Target, a CdiI immunity protein domain-containing protein from Hyphomicrobiales: MSEADDLFELDQLIRAYLHQDMELEAASVPEAIGRYARLNDERTKASLAAAMDLFLHRFHNDLHAEFARRYRYDFMPDELGLDVPGFFQMVRAILADPAAYRRYETGGRAAHG

Starting antibody Fv, numbered sequentially along each chain: VH: QVQLVQSGAEVKKPGASVKVSCRASGYNIRRLVIHWVRQAPGQGLEWMGWSYERYGETNYTQKFQGRVTLTTDTSINTAYMELSRLRPDDTAVYYCARLRRISLFSYTLDPWGQGTLVTVSS VL: QSVLTQPPSASGSPGQSVTISCTGTSNDDGDYIPDSWYQHHPGKAPKLMIYEVNKRASGVPDRFSGSKSGNTASLTVSGLQAEDEADYYCNSMRNGDHSVFGGGTKLTVL

Predicted complex (target, then binder):
């Protein structure tokens, strides 16, 4: 298994869909997550959900620092005014209803707590 | 897409300082990791360091500690490299470049600014 | 001195193949393993050619190829063309936050 094997699908979301060049493919982070949801099958999305749960469990004492260690040059949830659990909650909501991603497009407004 | 446009050539005397600008377009420079690389005449590329305004972070090679200052003015989307106490061997073309994730496993530098010639002579 | 060592020059005639080597060393910050190559024409910005040892950047012709054996990376330019005359730099980028370039190789097309 690769170095990213049990968190691979989280790496895929952040590094392939939400990186600095995301705007070539999507106008916003919520739209990029919606794009992920449309382009990937249910097994892959379930793997992402499992990776997010594993992250929260494994790093529960240091979520921000561990997320930053892995992804700081790509994307951080504070761009959306969210912490890691709040960001993962938003991801889950968009996975469940990809067409509703616009609810989370605030242009800097806090979309939810 | 990101473009980086640098300030024009400068001529300086030894002991002076120079401040090279690197203006980003297409993205907010706060989100960019900006690397600085120079090339002296007849020499290769020499990595100097980087800045990341989002976290107020900078990193310099030991060679440039104490002489280089990397700053960012987000209101005009511009990064700066200031080199102080210039010596003739600081004569070089100075480049800025953006850190880019090119794959799940790798970063590269892309794009690069066009370069800024700094000439230091008495 | 760079921790990545390249020959200062290389040359070949149009249509031939040329290989440029780059050997990494270790220091207190760890091992420097070359994994990428940049082309630099005078007066222009450097351009990424090869990343992850052997992957071509977008738009790079397939006559450019990369390989590695141990701590030595190689850039091969086959079917050499006049436009390939440039300086070539190997690079090692550690986790996006610590970079080093080789000394560069001037490739001359005869």
């Amino acid at each position: 298994m690769s170095e990213a094997d049990d968190l691979f699908e989280l790496d895929q979301l952040i590094r392939a869909y939400l990186h600095q060049d995301m705007e070539l493919e999507a106008a916003s982070v919520p739209e990029a997550i919606g794009r992920y949801a449309r382009l990937n099958d249910e097994r892959t999305k379930a793997s992402l959900a499992a990776a997010m749960d594993l992250f929260l469990h494994r790093f529960h004492n240091d979520l921000h620092a561990e997320f930053a260690r892995r992804y700081r040059y790509d994307f951080m949830p504070d761009e959306l005014g969210l912490d890691v659990p709040g960001f993962f909650q938003m991801v889950r909501a968009i996975l469940a209803d990809p067409a509703a991603y616009r609810r989370y497009e605030t242009g800097g407004r806090a979309a939810h707590g | 897409q990101v473009q980086l446009v640098q300030s024009g050539a400068e001529v300086k005397k030894p002991g002076a300082s120079v401040k090279v600008s690197c203006r980003a377009s297409g993205y907010n420079i706060r989100r960019l990791v900006i690397h600085w690389v120079r090339q002296a005449p007849g020499q290769g590329l020499e990595w100097m360091g980087w800045s990341y305004e989002r976290y107020g972070e900078t990193n310099y090679t030991q060679k440039f500690q104490g002489r280089v200052t990397l700053t960012t003015d987000t209101s005009i989307n511009t990064a700066y490299m200031e080199l102080s106490r210039l010596r003739p061997d600081d004569t070089a073309v100075y480049y800025c470049a953006r850190l880019r994730r090119i794959s799940l496993f790798s970063y590269t530098l892309d794009p690069w600014g066009q370069g800024t010639l700094v000439t230091v002579s008495s | 001195q760079s921790v990545l060592t390249q020959p200062p020059s290389a040359s070949g005639s149009p249509g031939q193949s040329v290989t440029i080597s780059c050997t990494g060393t270790s220091n207190d910050d760890g091992d420097y393993i070359p994994d990428s190559w940049y082309q630099h024409h005078p007066g222009k910005a450097p351009k990424l050619m090869i990343y992850e040892v052997n992957k071509r950047a977008s738009g790079v012709p397939d006559r450019f190829s990369g390989s590695k054996s141990g701590n030595t990376a190689s850039l091969t330019v086959s079917g050499l063309q006049a436009e390939d005359e440039a300086d070539y730099y190997c690079n090692s980028m550690r986790n996006g936050d610590h970079s080093v370039f080789g000394g560069g190789t001037k490739l001359t097309v005869l």

All structures and outcomes here are computed predictions, and none has been tested experimentally.

## Design 1: heavy 101 and 107

Heavy Arg101→Leu with heavy Tyr107→Arg is predicted to weaken binding greatly. In the parent, both CDR-H3 residues engage target Asp74, Arg101 through a salt bridge and Tyr107 through a hydrogen bond. The variant has no reliable pose, so losing these bonds is only a possible cause. The parent stays.

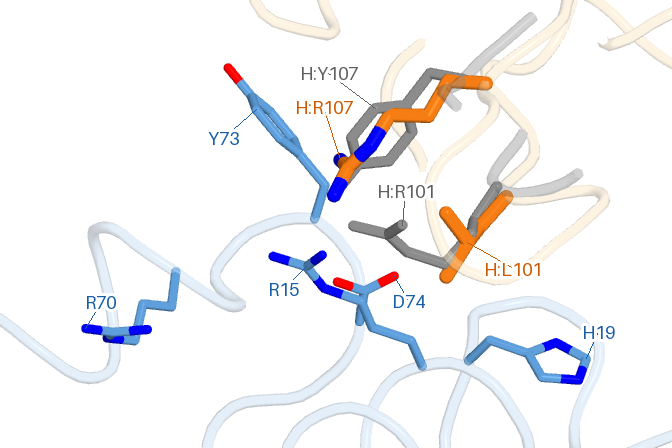
Heavy Arg101→Leu and Tyr107→Arg near target Arg15, Tyr73 and Asp74, with old side chains gray, new ones orange and target residues blue. These views use one predicted model apiece and draw its polar contacts as dashes; the text follows the consensus of the predictions, so the two can differ.

## Design 2: heavy 27 and 52

Modelling heavy Tyr27→Asn with heavy Tyr52→Met suggests essentially unchanged binding. Asn27 in CDR-H1 keeps the hydrogen bond to target Gln20's backbone but loses the ring's packing against Gln20 and Glu23. Met52 in CDR-H2 still covers target Arg72 and Tyr73, without tyrosine's hydrogen bond to the Arg72 backbone. Neither substitution is kept.

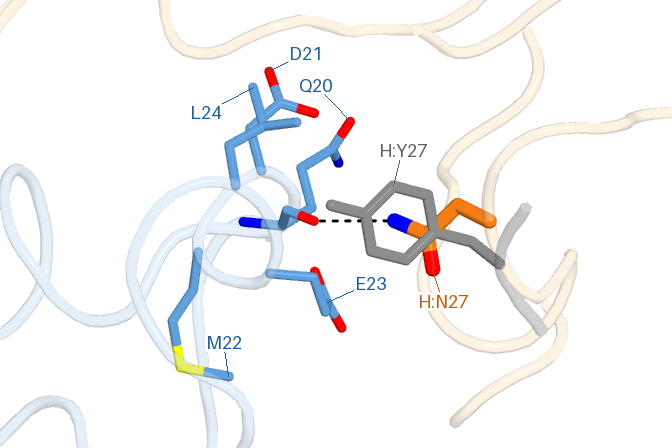
Heavy Tyr27→Asn beside target Gln20, Asp21 and Glu23.

## Design 3: heavy 27 and 98

The substitutions are heavy Tyr27→Phe and heavy Arg98→Asn, and the computed outcome is little change. Phe27 keeps the packing and loses the hydrogen bond. Asn98 in CDR-H3 trades a salt bridge with target Asp21 for a hydrogen bond to Gln20, which may compensate. The parent stays.

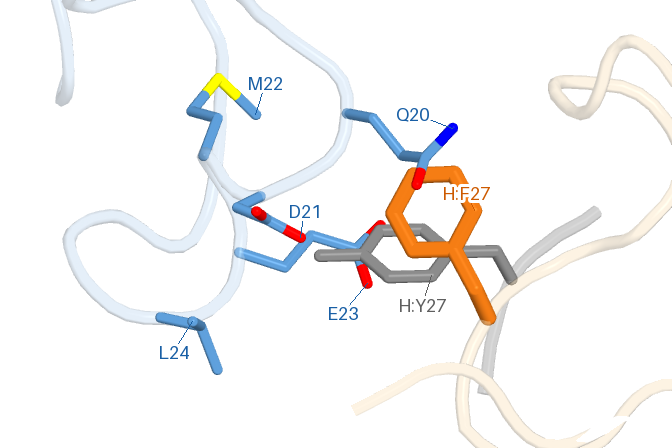
Heavy Tyr27→Phe beside target Gln20 and Glu23.

## Design 4: heavy 104 and light 95

With heavy Leu104→Arg and light Asn95→Tyr, the modelled complex seems far more loosely bound. Heavy Leu104 lies against target Phe8, Gln12 and Arg15, while light Asn95 only grazes Tyr73. An arginine beside Arg15 could be repelled, but no dependable pose emerges to confirm this. Both substitutions are dropped.

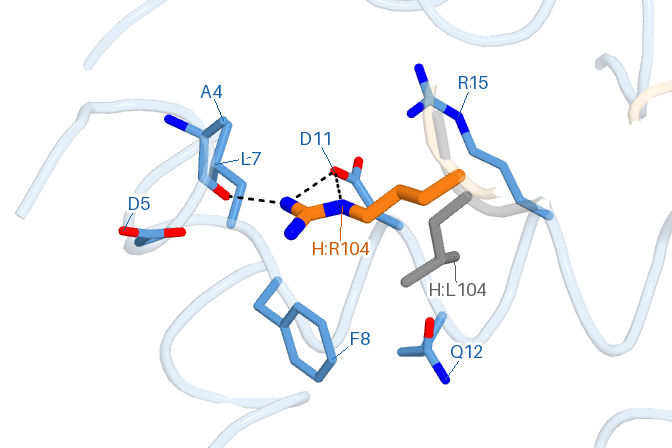
Heavy Leu104→Arg near target Phe8, Gln12 and Arg15.

## Design 5: heavy 101 and light 97

After heavy Arg101→Trp and light Asp97→Asn, predicted affinity is much lower. Tryptophan cannot replace the salt bridge to target Asp74, and the light substitution removes a charge beside target Tyr73. With the pose uncertain, neither can be singled out, and the parent stays.

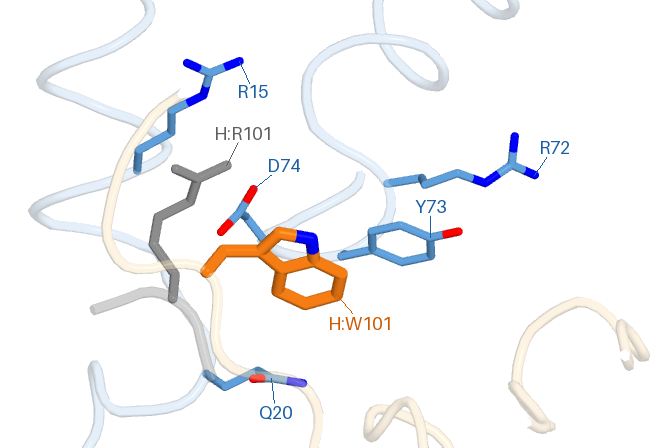
Heavy Arg101→Trp, laid onto the parent's pose, near target Arg15, Tyr73 and Asp74.

## Design 6: heavy 54 and 101

Heavy Arg54→Tyr with heavy Arg101→Lys is expected to weaken binding sharply. Tyrosine cannot form Arg54's salt bridges with target Asp78 and Glu79. Lysine keeps the charge at 101 but lacks arginine's flat, multiply hydrogen-bonding tip. That may matter, although the pose is again unresolved. The pair is discarded.

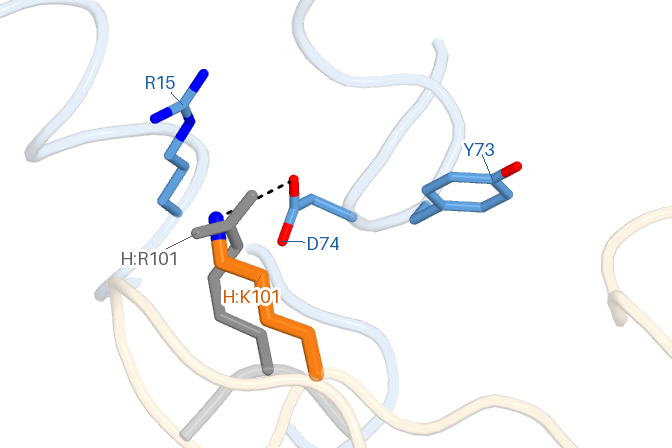
Heavy Arg101→Lys near target Arg15, Tyr73 and Asp74.

## Design 7: heavy 52 and 107

Modelling heavy Tyr52→Phe with heavy Tyr107→Leu suggests better binding. Phe52 still rests against target Arg72 and Tyr73, while Leu107 only brushes Tyr73. The tyrosines' hydrogen bonds to Arg72 and Asp74 disappear, though light Asp97 gains one to Tyr73. The contacts do not clearly explain the gain. This design becomes the parent.

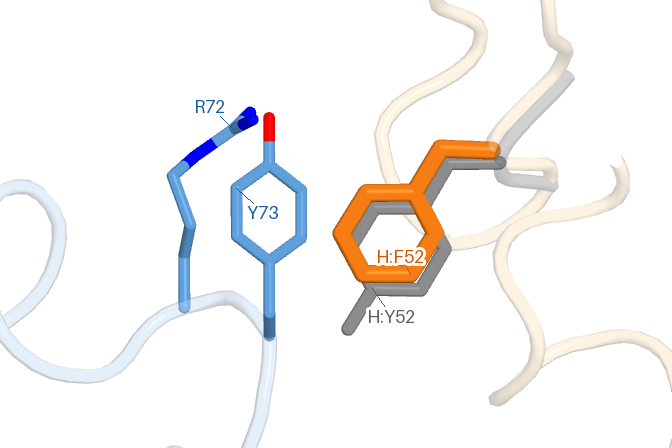
Heavy Tyr52→Phe beside target Arg72 and Tyr73.

## Design 8: heavy 27 and 55

The substitutions are heavy Tyr27→Arg and heavy Tyr55→Thr, and predicted binding stays about level. Arg27 exchanges packing against target Gln20 and Asp21 for a salt bridge with Asp21. The short Thr55 loses contact with target Met76. Gains and losses may cancel, and the parent stays.

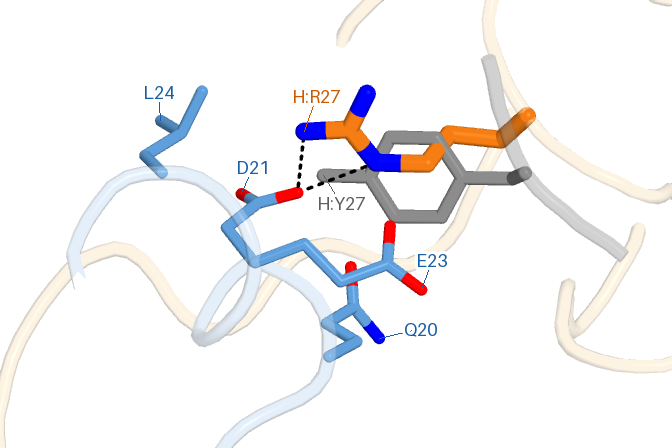
Heavy Tyr27→Arg near target Gln20 and Asp21.

## Design 9: heavy 98 and 99

With heavy Arg98→Tyr and heavy Leu99→Arg, the modelled complex seems much more loosely bound. Tyr98 hydrogen-bonds to target Gln20 and Asp21 but cannot form the salt bridge. Arg99 still meets target Tyr73, yet loses Leu99's backbone hydrogen bond to Gln20. A charge may suit this hydrophobic contact poorly. Neither is kept.

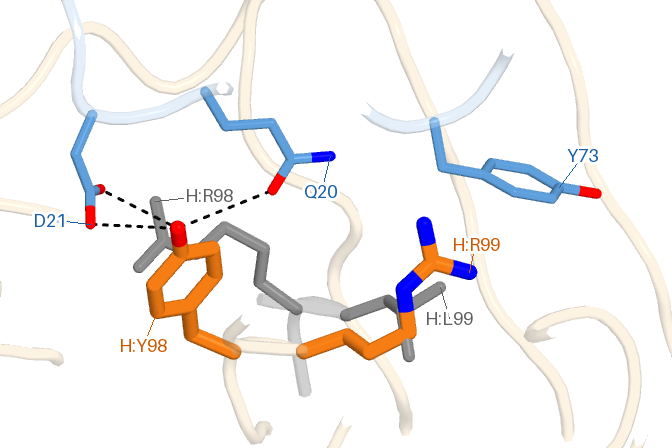
Heavy Arg98→Tyr and Leu99→Arg near target Gln20, Asp21 and Tyr73.

## Design 10: heavy 52 and 107

After heavy Phe52→Leu and heavy Leu107→Asn, computed affinity is lower. Leu52 touches target Tyr73 but no longer Arg72, which tyrosine, methionine and phenylalanine all reach. The polar Asn107 makes no lasting contact. Thinner coverage of this target loop is a plausible cause, and the parent stays.

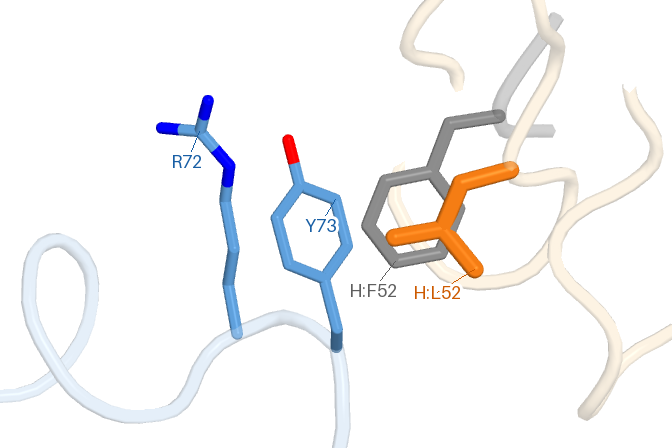
Heavy Phe52→Leu beside target Arg72 and Tyr73.

## Design 11: heavy 27 and 31

Heavy Tyr27→Asn with heavy Arg31→Tyr leaves predicted binding roughly unchanged. Asn27 again bonds to target Gln20's backbone in place of packing. Tyr31 gives up salt bridges with target Glu23 and Glu79, instead lying against Glu79 and His112 and hydrogen-bonding to the histidine. The trade appears even and is not carried forward.

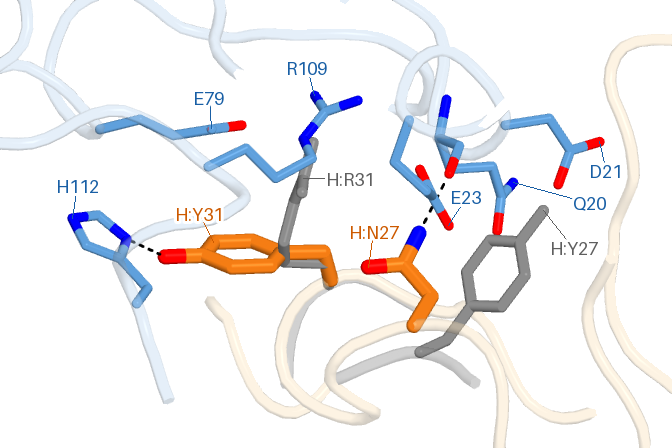
Heavy Arg31→Tyr and Tyr27→Asn near target Gln20, Glu23, Glu79 and His112.

## Design 12: heavy 55 and 104

Modelling heavy Tyr55→Phe with heavy Leu104→Val suggests stronger binding. Phe55 shifts from target Met76 to Arg72. Val104 keeps the backbone hydrogen bond to target Arg15 and nestles against Asp11, Gln12 and Arg15, while heavy Phe105 takes over the contact with Phe8. The smaller residue may seat CDR-H3 better on this helix, though either substitution could be responsible. This design becomes the parent.

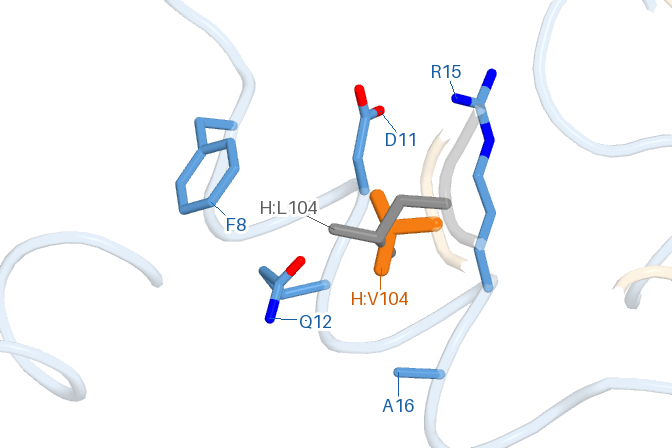
Heavy Leu104→Val near target Phe8, Asp11, Gln12 and Arg15.

## Design 13: heavy 98 and 107

The substitutions are heavy Arg98→Ser and heavy Leu107→Arg, and the computed outcome is a large decline. Ser98 loses the bonds to target Gln20 and Asp21. Arg107 stays against Tyr73 and adds a salt bridge with Asp74, but heavy Val104 loses its bond to Arg15 and Phe105 leaves Phe8. The new ion pair apparently cannot offset a loosened CDR-H3. The parent stays.

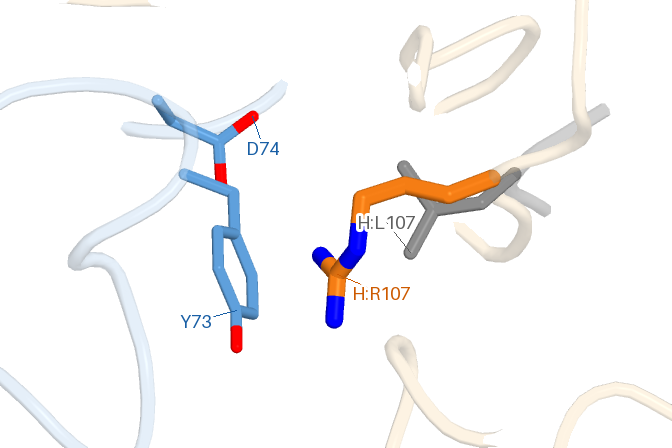
Heavy Leu107→Arg beside target Tyr73 and Asp74.

## Design 14: heavy 31 and 54

With heavy Arg31→Lys and heavy Arg54→Tyr, the modelled complex seems more tightly bound. Lys31 keeps the salt bridge to target Glu79 and lies against that residue instead of His112. Tyr54 preserves packing with target Met76 and Glu79 but loses the salt bridges to Asp78 and Glu79. One cation may suffice here, though the contacts leave the gain unexplained. The result also points to Lys101 as the likelier problem in design 6, albeit on a different parent. Both substitutions are kept.

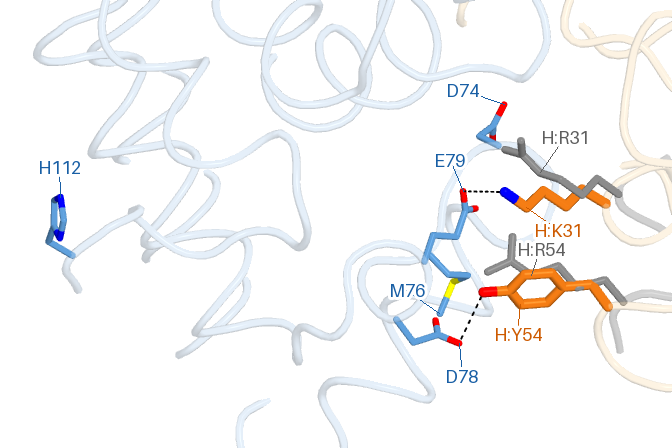
Heavy Arg31→Lys and Arg54→Tyr near target Met76, Asp78, Glu79 and His112.

## Design 15: heavy 27 and 98

After heavy Tyr27→Arg and heavy Arg98→Gly, predicted affinity is lower. Arg27 leaves target Gln20 and Glu23 to pair with Asp21, while Gly98 loses its predecessor's salt bridge to that residue. Since Arg27 is tolerated in design 8, the missing side chain at 98 is the likelier cause. The parent stays.

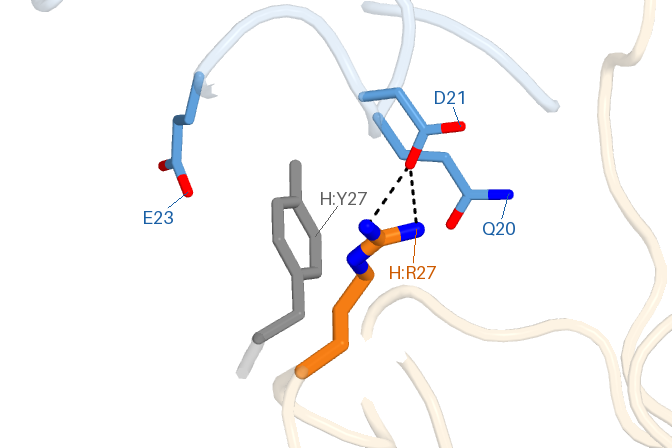
Heavy Tyr27→Arg near target Gln20, Asp21 and Glu23.

## Final design

Design 14 is the best overall, with a confidently modelled interface and far better predicted binding than the start. It carries heavy Arg31→Lys, Tyr52→Phe, Arg54→Tyr, Tyr55→Phe, Leu104→Val and Tyr107→Leu.

Final sequence: VH: QVQLVQSGAEVKKPGASVKVSCRASGYNIRKLVIHWVRQAPGQGLEWMGWSFEYFGETNYTQKFQGRVTLTTDTSINTAYMELSRLRPDDTAVYYCARLRRISVFSLTLDPWGQGTLVTVSS VL: QSVLTQPPSASGSPGQSVTISCTGTSNDDGDYIPDSWYQHHPGKAPKLMIYEVNKRASGVPDRFSGSKSGNTASLTVSGLQAEDEADYYCNSMRNGDHSVFGGGTKLTVL

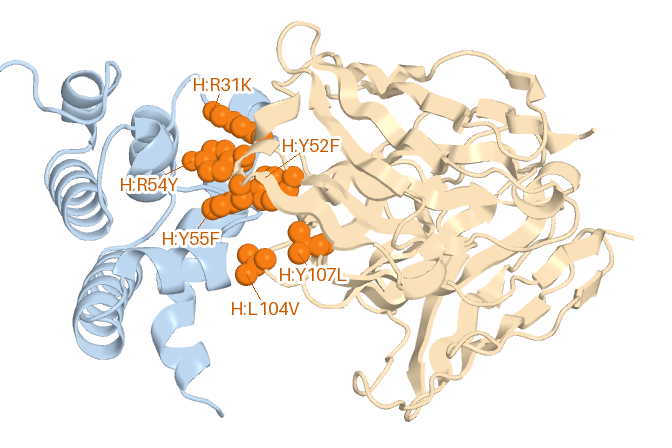
The final complex, with the target pale blue, the binder pale orange and side chains that differ from the start as orange spheres.

## What the target wants

The predictions favor hydrophobic cover over the target's Arg72, Tyr73 and Met76: aromatic rings at heavy 52, 54 and 55, with heavy Val33, Leu99 and Leu107 around Tyr73. A compact valine at heavy 104 suits the helix bearing Asp11, Gln12 and Arg15.

They also favor selected salt bridges: heavy Arg98 and Arg100 to target Asp21, heavy Arg101 to Asp74, heavy Lys31 to Glu79 and heavy Glu57 to Arg72. Every design replacing Arg101 fares far worse, and at 98 only asparagine appears tolerated as a replacement. Heavy 27 and 31 are more forgiving.

The predictions argue against arginine at heavy 99, 104 or 107, tiny residues at 98, and leucine at 52 combined with asparagine at 107. Because substitutions come in pairs, these single-position preferences remain inferences.